Client: A lone histidine sits on a helix in this site on phosphoribosylglycinamide formyltransferase from a Planctomycetota bacterium. What does the surface around it ask of a minibinder?

The target is: MSARLGILLSGSGSTYANLVDAIAAGRLPAQIAVVVASKADVGGVERARAYGHPLVVASDAAAVSTALLDHHCEVVAMCGWLKFYDPPAALRGRVVNIHPSLLPDFGGKGMYGIHVHRAVIAAGARESGCTAHLVTGDYDSGPHLGQQRVPVLPDDTPERLQARVQDAERALYPEVLGRLIASLS

The 68-residue starting binder is: SAEEMLLVARGIALLNEVLGGRVPNDEASRRRAASLIRAAFPEISDKLIEYTINIWFDEDYEGDPFDQ

This is the structural model for those sequences.
């Protein structure tokens, strides 16, 4: 069974590309139904065009929801979506985000990209990781669907830690999305 | 430095707690956020305040406060 997956992105689309790879490898039983980008001039848009996936540029929640519903999305993956989004009733329990920290630590507005890893290192943490969670309309506050830990090494730069966390995300996000898809059938 | 980046992280946490996530990205809101950070962390530099504000208000800020 293959579910219709919506993608929400605001930037380069590296997480989106990872999900495409997982689909191609048979690790995620989904097809990309639509990519919604919050801005037209970001790397994720170029990726969507290169993959040949349907693309909509929209930033307000009503327009985003319309695009997702018009393309019959059954599950939605945020892939670096930085805008506020409160899913409509029809998509409740179907929108997932992955955050590059061990939530609830280092979450919320402003904690995105390299800034998370700079903060983790500055705090002297010995562990980091990523958290996949349902989206409920507040930043990073929905029920957790999965979490994967990684070490913070003594000589880590933010970039080295980011890469290690991204490797964990590559494994975690398709697994969580696959379990959600299975639970909906 | 670790101490400076910790102030940035605490500043972001403060803005989330006091202002929440639905504040408009305009000059008045940026000034209010800067005032809150300065009041809570008097030792923080103007450059780190600006860095914190840019991270918190901009969707894809990638600046480095220790570069230039």
């Amino acid at each position: 069974m293959s579910a219709r997956l919506g993608i929400l992105l605001s930037g380069s689309g590296s997480t989106y590309a990872n999900l495409v790879d997982a689909i191609a490898a048979g690790r995620l039983p989904a097809q990309i139904a639509v990519v919604v980008a919050s801005k037209a001039d970001v790397g994720g848009v170029e990726r969507a065009r290169a993959y040949g996936h349907p693309l909509v540029v929209a930033s307000d929640a009503a327009a985003v929801s319309t695009a997702l519903l018009d393309h019959h999305c059954e599950v939605v993956a945020m892939c670096g979506w930085l805008k506020f989004y409160d899913p409509p009733a029809a998509l409740r329990g179907r929108v997932v985000n992955i955050h590059p920290s061990l939530l609830p630590d280092f979450g919320g507005k402003g904690m995105y990209g390299i800034h998370v890893h700079r903060a983790v290192i500055a705090a002297g943490a010995r562990e980091s990781g990523c958290t996949a969670h349902l989206v409920t309309g507040d930043y990073d506050s929905g029920p957790h669907l999965g979490q994967q830990r990684v070490p913070v090494l003594p000589d880590d730069t933010p970039e080295r830690l980011q890469a290690r966390v991204q490797d964990a995300e590559r494994a975690l996000y398709p697994e969580v999305l696959g379990r959600l898809i299975a639970s909906l059938s | 430095s670790a101490e400076e980046m910790l102030l940035v992280a605490r500043g972001i946490a403060l803005l989330n707690e006091v202002l929440g996530g639905r504040v408009p990205n305009d000059e008045a809101s940026r000034r209010r956020a800067a005032s809150l950070i300065r009041a809570a962390f008097p030792e923080i530099s103007d450059k780190l305040i600006e860095y914190t504000i840019n991270i918190w208000f901009d969707e894809d800020y990638e600046g480095d406060p220790f570069d230039q």

Consultant: We can compare each variant of the binder with the working design, meaning the best one so far. All structures and outcomes here are computed, so each verdict rests on a prediction rather than an experiment.

Client: What does Gly21→Pro do in the binder's loop?

Consultant: It is predicted to be neutral. Glycine only grazes target Lys109 and Tyr139, while proline rests against Tyr139. That added contact brings no clear advantage, so the starting binder remains the working design.

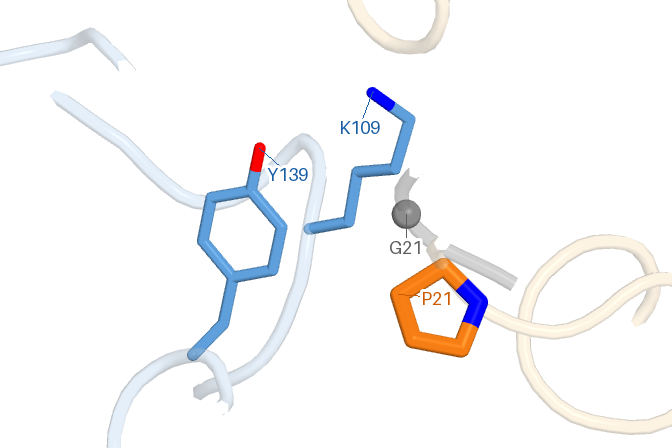
Gly21→Pro beside target Lys109 and Tyr139, with the old residue gray, the new one orange and the target's residues blue. In every panel, a dashed line is a polar contact in that particular model; the text goes by what most predictions agree on, which may be fewer bonds.

Client: And Gly21→Tyr + Trp56→Asp + Glu59→Val?

Consultant: The calculation strongly disfavors it, and cannot place the binder reliably. In the working design, Trp56 in helix 3 lies against target Lys109, and loop residue Glu59 forms a salt bridge with target Lys83. Losing those side chains may matter, but no single edit can be blamed.

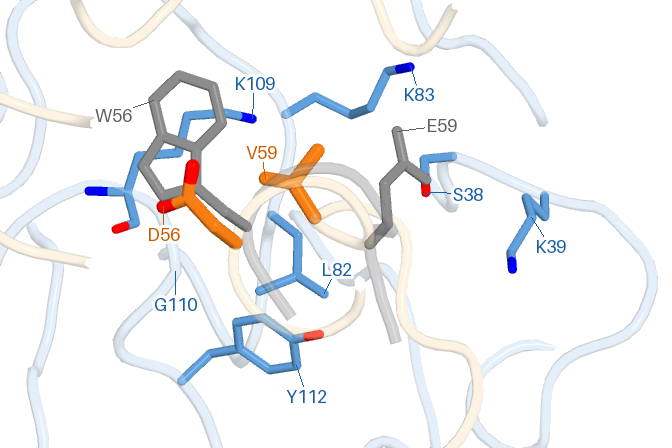
Trp56→Asp and Glu59→Val laid onto the earlier pose, near target Leu82, Lys83 and Lys109.

Client: What about Ile55→Val in helix 3?

Consultant: The prediction is essentially unchanged. Valine is also branched and hydrophobic, and it keeps isoleucine's contacts with target Gly110, Tyr112 and His115, including the backbone hydrogen bond to Tyr112. The working design stays as it is.

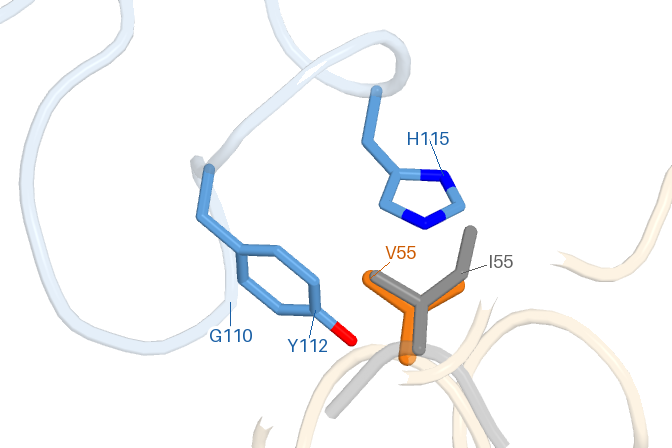
Ile55→Val with target Gly110, Tyr112 and His115.

Client: Does Glu59→Gln matter?

Consultant: It comes out neutral and is not kept. Glutamate lies against target Leu82 and pairs with Lys83, whereas uncharged glutamine only brushes the target. That salt bridge therefore seems dispensable.

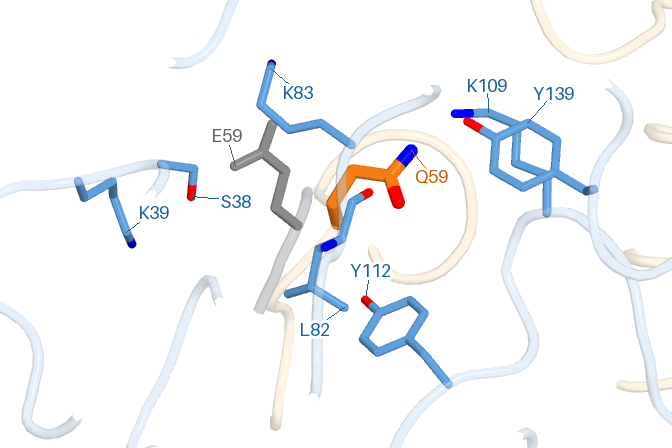
Glu59→Gln among target Leu82, Lys83, Lys109 and Tyr112.

Client: How does Ala2→Lys fare, at the start of helix 1?

Consultant: It is predicted to bind about as well, leaving the working design unchanged. Lysine settles against target Ala122, which alanine scarcely reaches. Binder Leu6 trades target Ala123 for Ala122, and binder Ala9 meets target Ala119, with no net benefit.

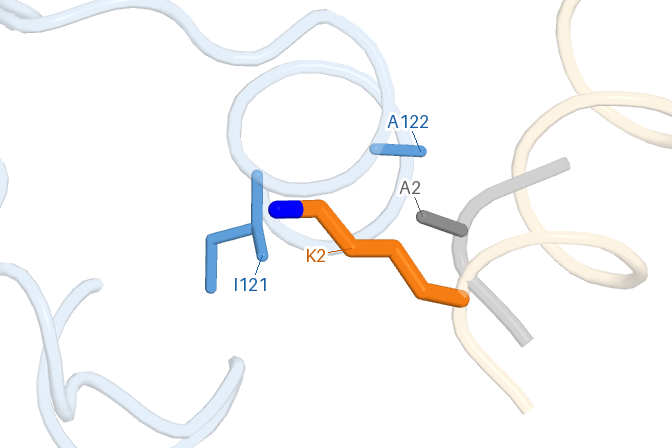
Ala2→Lys near target Ile121 and Ala122.

Client: What happens with Ala2→Phe + Ile55→Asn + Gly63→Asp?

Consultant: Predicted binding is far worse, with no dependable arrangement of the complex. Ala2 and loop residue Gly63 make only faint contact beforehand. Polar asparagine may be a poor substitute for Ile55 against the rings of target Tyr112 and His115, though the other edits could contribute.

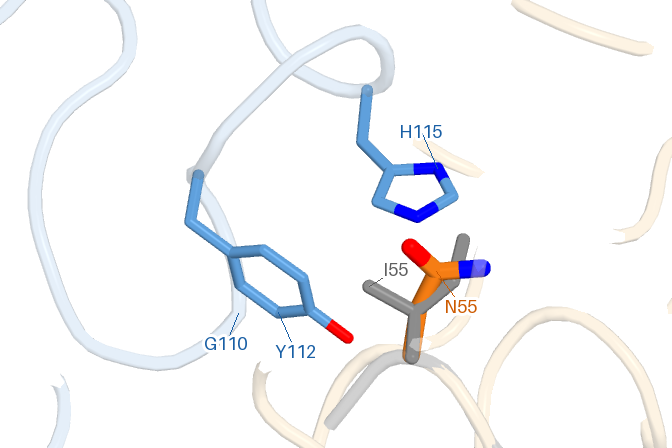
Ile55→Asn laid onto the earlier pose, with target Gly110, Tyr112 and His115.

Client: And Gly21→Pro + Tyr51→Phe + Ile55→Val?

Consultant: This variant is favored by the calculation and becomes the working design. Pro21 lies against target Lys109 and Tyr139, and Val55 preserves the old contacts. In helix 3, Phe51 stays against target His115 but loses tyrosine's hydrogen bonds to target His115 and Arg118. Helix 1 gains contacts with target Ala119 and Ala122. The proline and valine are each neutral alone, so the gain could come from phenylalanine or from the combination.

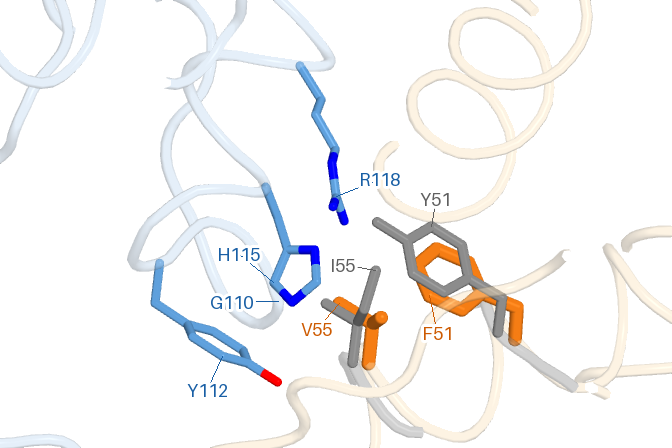
Tyr51→Phe and Ile55→Val with target Gly110, Tyr112, His115 and Arg118.

Client: What does the loop edit Arg22→Tyr do?

Consultant: It is predicted to bind far better, and is carried forward. Both side chains contact target Phe84, but an aromatic ring plausibly makes a better partner for it. Elsewhere, binder Asp60 gains contact with target Leu82, while target Arg118 gains packing from binder Phe66 and a hydrogen bond with the backbone of binder Gly63.

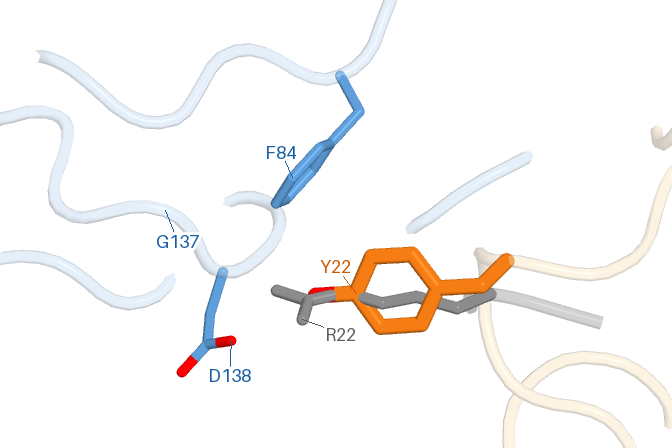
Arg22→Tyr beside target Phe84, Gly137 and Asp138.

Client: How about Met5→Lys in helix 1?

Consultant: That is predicted to be strongly deleterious, and the binder's placement becomes uncertain. Methionine lies along target Arg118. Lysine would bring a positive charge next to that arginine, so repulsion is a likely cause.

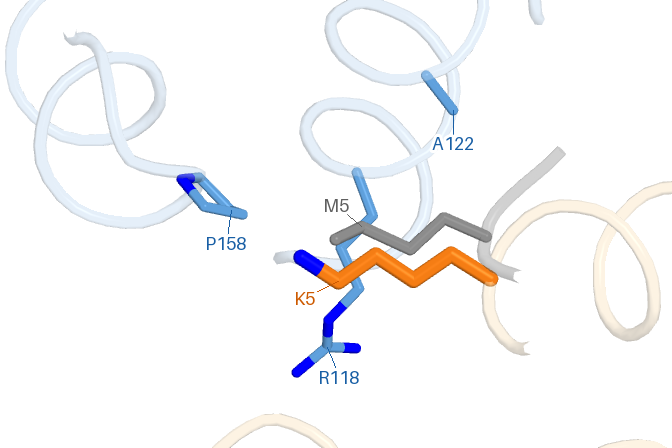
Met5→Lys with target Arg118, Ala122 and Pro158.

Client: And Leu6→Met + Pro21→Ser + Phe51→Ile?

Consultant: The calculation heavily disfavors it and offers no trustworthy pose. The edits replace residues that sit against target Ala122, Lys109, Tyr139 and His115. Packing could suffer in several places, and the effects cannot be separated.

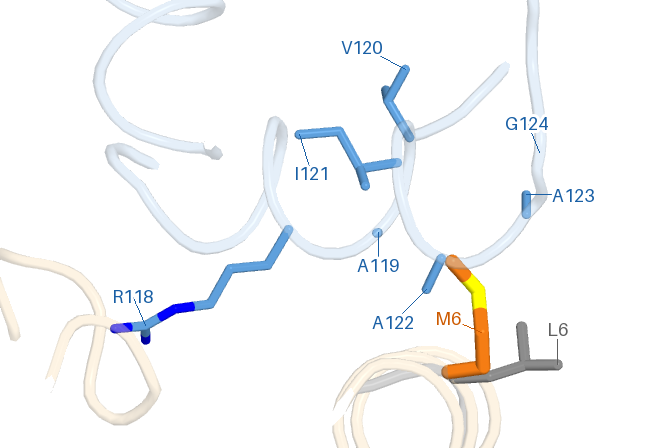
Leu6→Met laid onto the earlier pose, near target Ala119, Ala122 and Ala123.

Client: What comes of Tyr22→Val?

Consultant: It is predicted to bind far worse. Valine still touches target Phe84, but binder Asp60 and Phe66 lose their packing on target Leu82 and Arg118. A small hydrophobic group apparently cannot stand in for tyrosine.

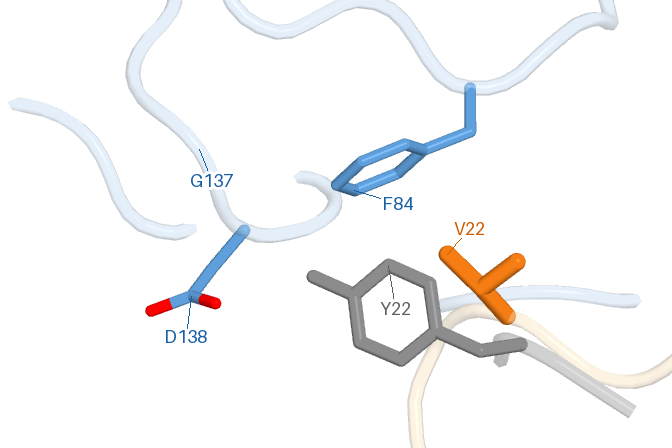
Tyr22→Val beside target Phe84, Gly137 and Asp138.

Client: What about Pro21→Trp + Glu59→Met + Tyr61→Leu, all in loops?

Consultant: This is strongly disfavored, and the modelled binder shifts. Trp21 adds contact with target Phe84, but Met59 and Leu61 find no stable partners. The salt bridge to target Lys83 disappears, as do Tyr61's backbone hydrogen bonds to target Tyr112 and His115. Helix 3 also loses packing and backbone hydrogen bonds. Those losses probably outweigh the gains, whichever edit causes them.

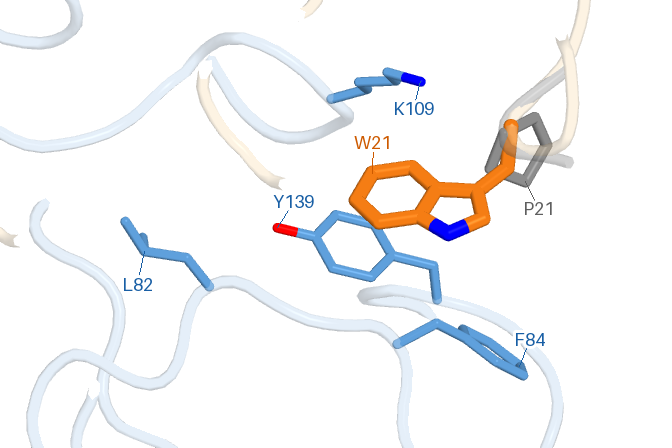
Pro21→Trp among target Leu82, Phe84, Lys109 and Tyr139.

Client: And Asp64→Gln, in the binder's C-terminal loop?

Consultant: The edit is predicted to be highly deleterious. Either residue only skims target Arg118, so direct contact does not explain it. Binder Gly63 loses its hydrogen bond to that arginine, and binder Glu59 and Asp60 come off target Leu82. Aspartate may help position the loop.

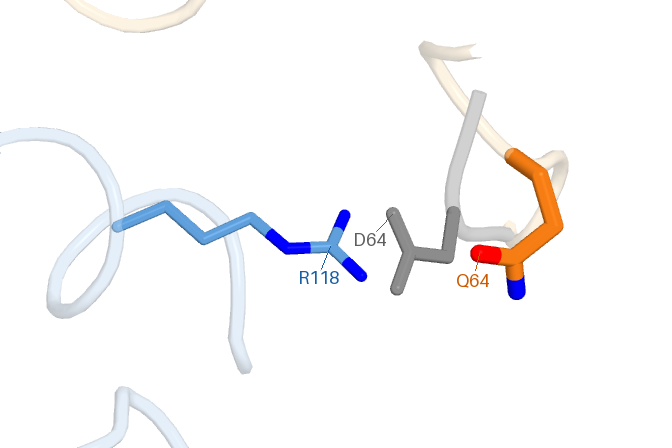
Asp64→Gln near target Arg118.

Client: What does Ala2→Lys do in the present working design?

Consultant: Here it is predicted to be beneficial, and it is kept. Alanine grazes target Ala122, and lysine merely grazes target Ile121 and Ala122, so the contacts leave the gain unexplained. The same edit is neutral in the starting binder, so its effect appears to depend on the surrounding sequence.

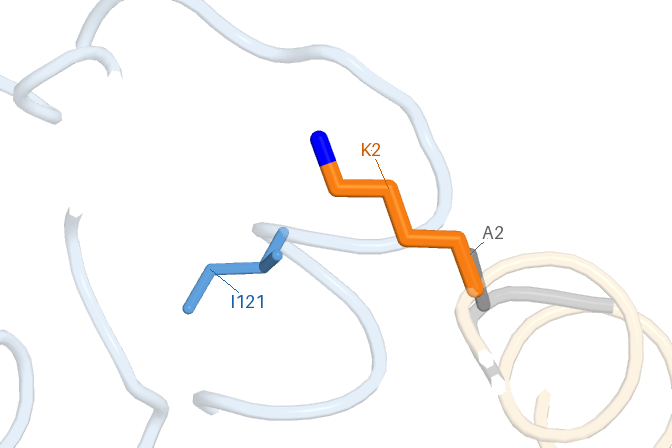
Ala2→Lys near target Ile121.

Client: How does Ala9→Ser fare in helix 1?

Consultant: The calculation is indifferent, so alanine stays. Both small side chains fit against target Ala119, and the added hydroxyl seems tolerated.

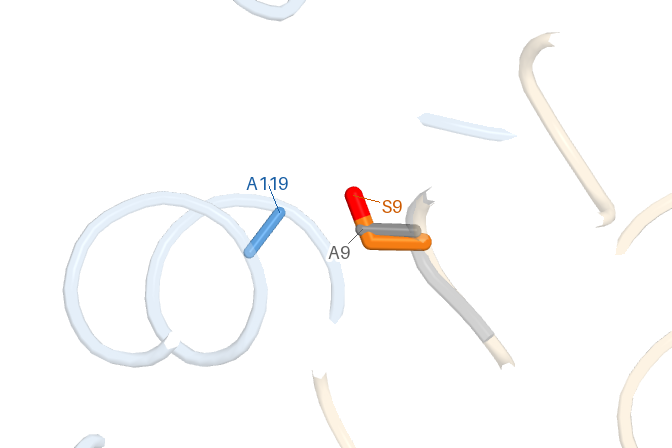
Ala9→Ser beside target Ala119.

Client: And Glu59→Ser?

Consultant: It is predicted to be neutral and is not adopted. Serine gives up the salt bridge to target Lys83 and touches target Leu82, which binder Asp60 releases. As with glutamine, the charge looks optional.

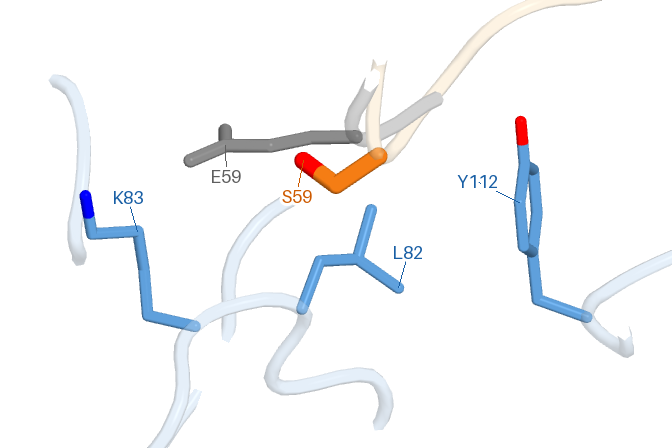
Glu59→Ser with target Leu82, Lys83 and Tyr112.

Client: What about Tyr22→Arg + Phe51→His + Glu59→Pro?

Consultant: That variant is predicted to bind far worse. In the working design, Tyr22 now hydrogen-bonds to target Asp138 and the backbone of target Gly137; arginine keeps only the contact with target Phe84. His51 hardly reaches target His115, and Pro59 exchanges target Lys83 for Leu82. Binder Trp56 and Tyr61 lose backbone hydrogen bonds, although Pro21 gains one and Asp64 pairs with target Arg118. The earlier comparison of arginine and tyrosine suggests that position 22 explains part of the drop.

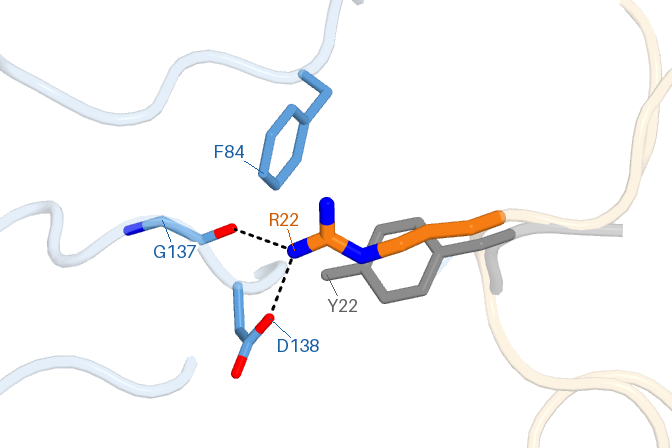
Tyr22→Arg beside target Phe84, Gly137 and Asp138.

Client: Which design ranks highest overall?

Consultant: The one carrying Ala2→Lys + Gly21→Pro + Arg22→Tyr + Tyr51→Phe + Ile55→Val. It is predicted to bind far better than the start, with a confidently modelled interface.

Its sequence is: SKEEMLLVARGIALLNEVLGPYVPNDEASRRRAASLIRAAFPEISDKLIEFTINVWFDEDYEGDPFDQ

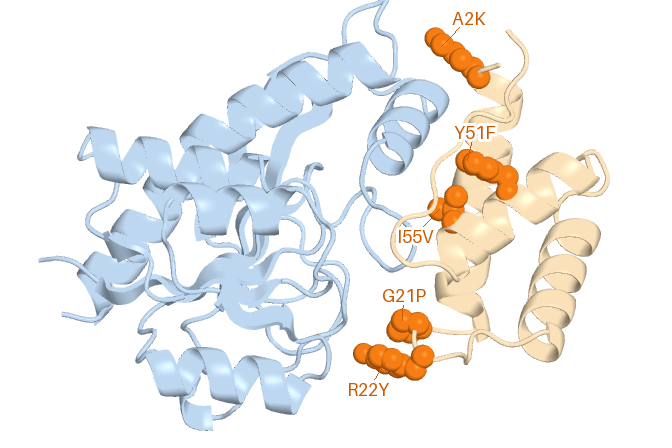
The final complex, with the target pale blue, the binder pale orange and side chains that differ from the start as orange spheres.

Client: So what does this target want from a binder?

Consultant: The predictions most clearly favor tyrosine at binder position 22, with its ring against target Phe84 and hydrogen bonds to target Gly137 and Asp138. They also favor a nonpolar face: binder Met5 on target Arg118, Pro21 on target Lys109 and Tyr139, Phe51 on target His115, and valine or isoleucine at 55 against target Tyr112. Backbone hydrogen bonds from binder positions 55, 56, 61 and 63 accompany that packing.

Binder Asp64 and, in this sequence, Lys2 are preferred despite little direct contact. Position 9 accepts alanine or serine, and position 59 tolerates glutamine or serine. The predictions argue against lysine at 5, valine or arginine at 22, glutamine at 64, and combinations that disturb the binder's contacts along the target from Lys109 to His115.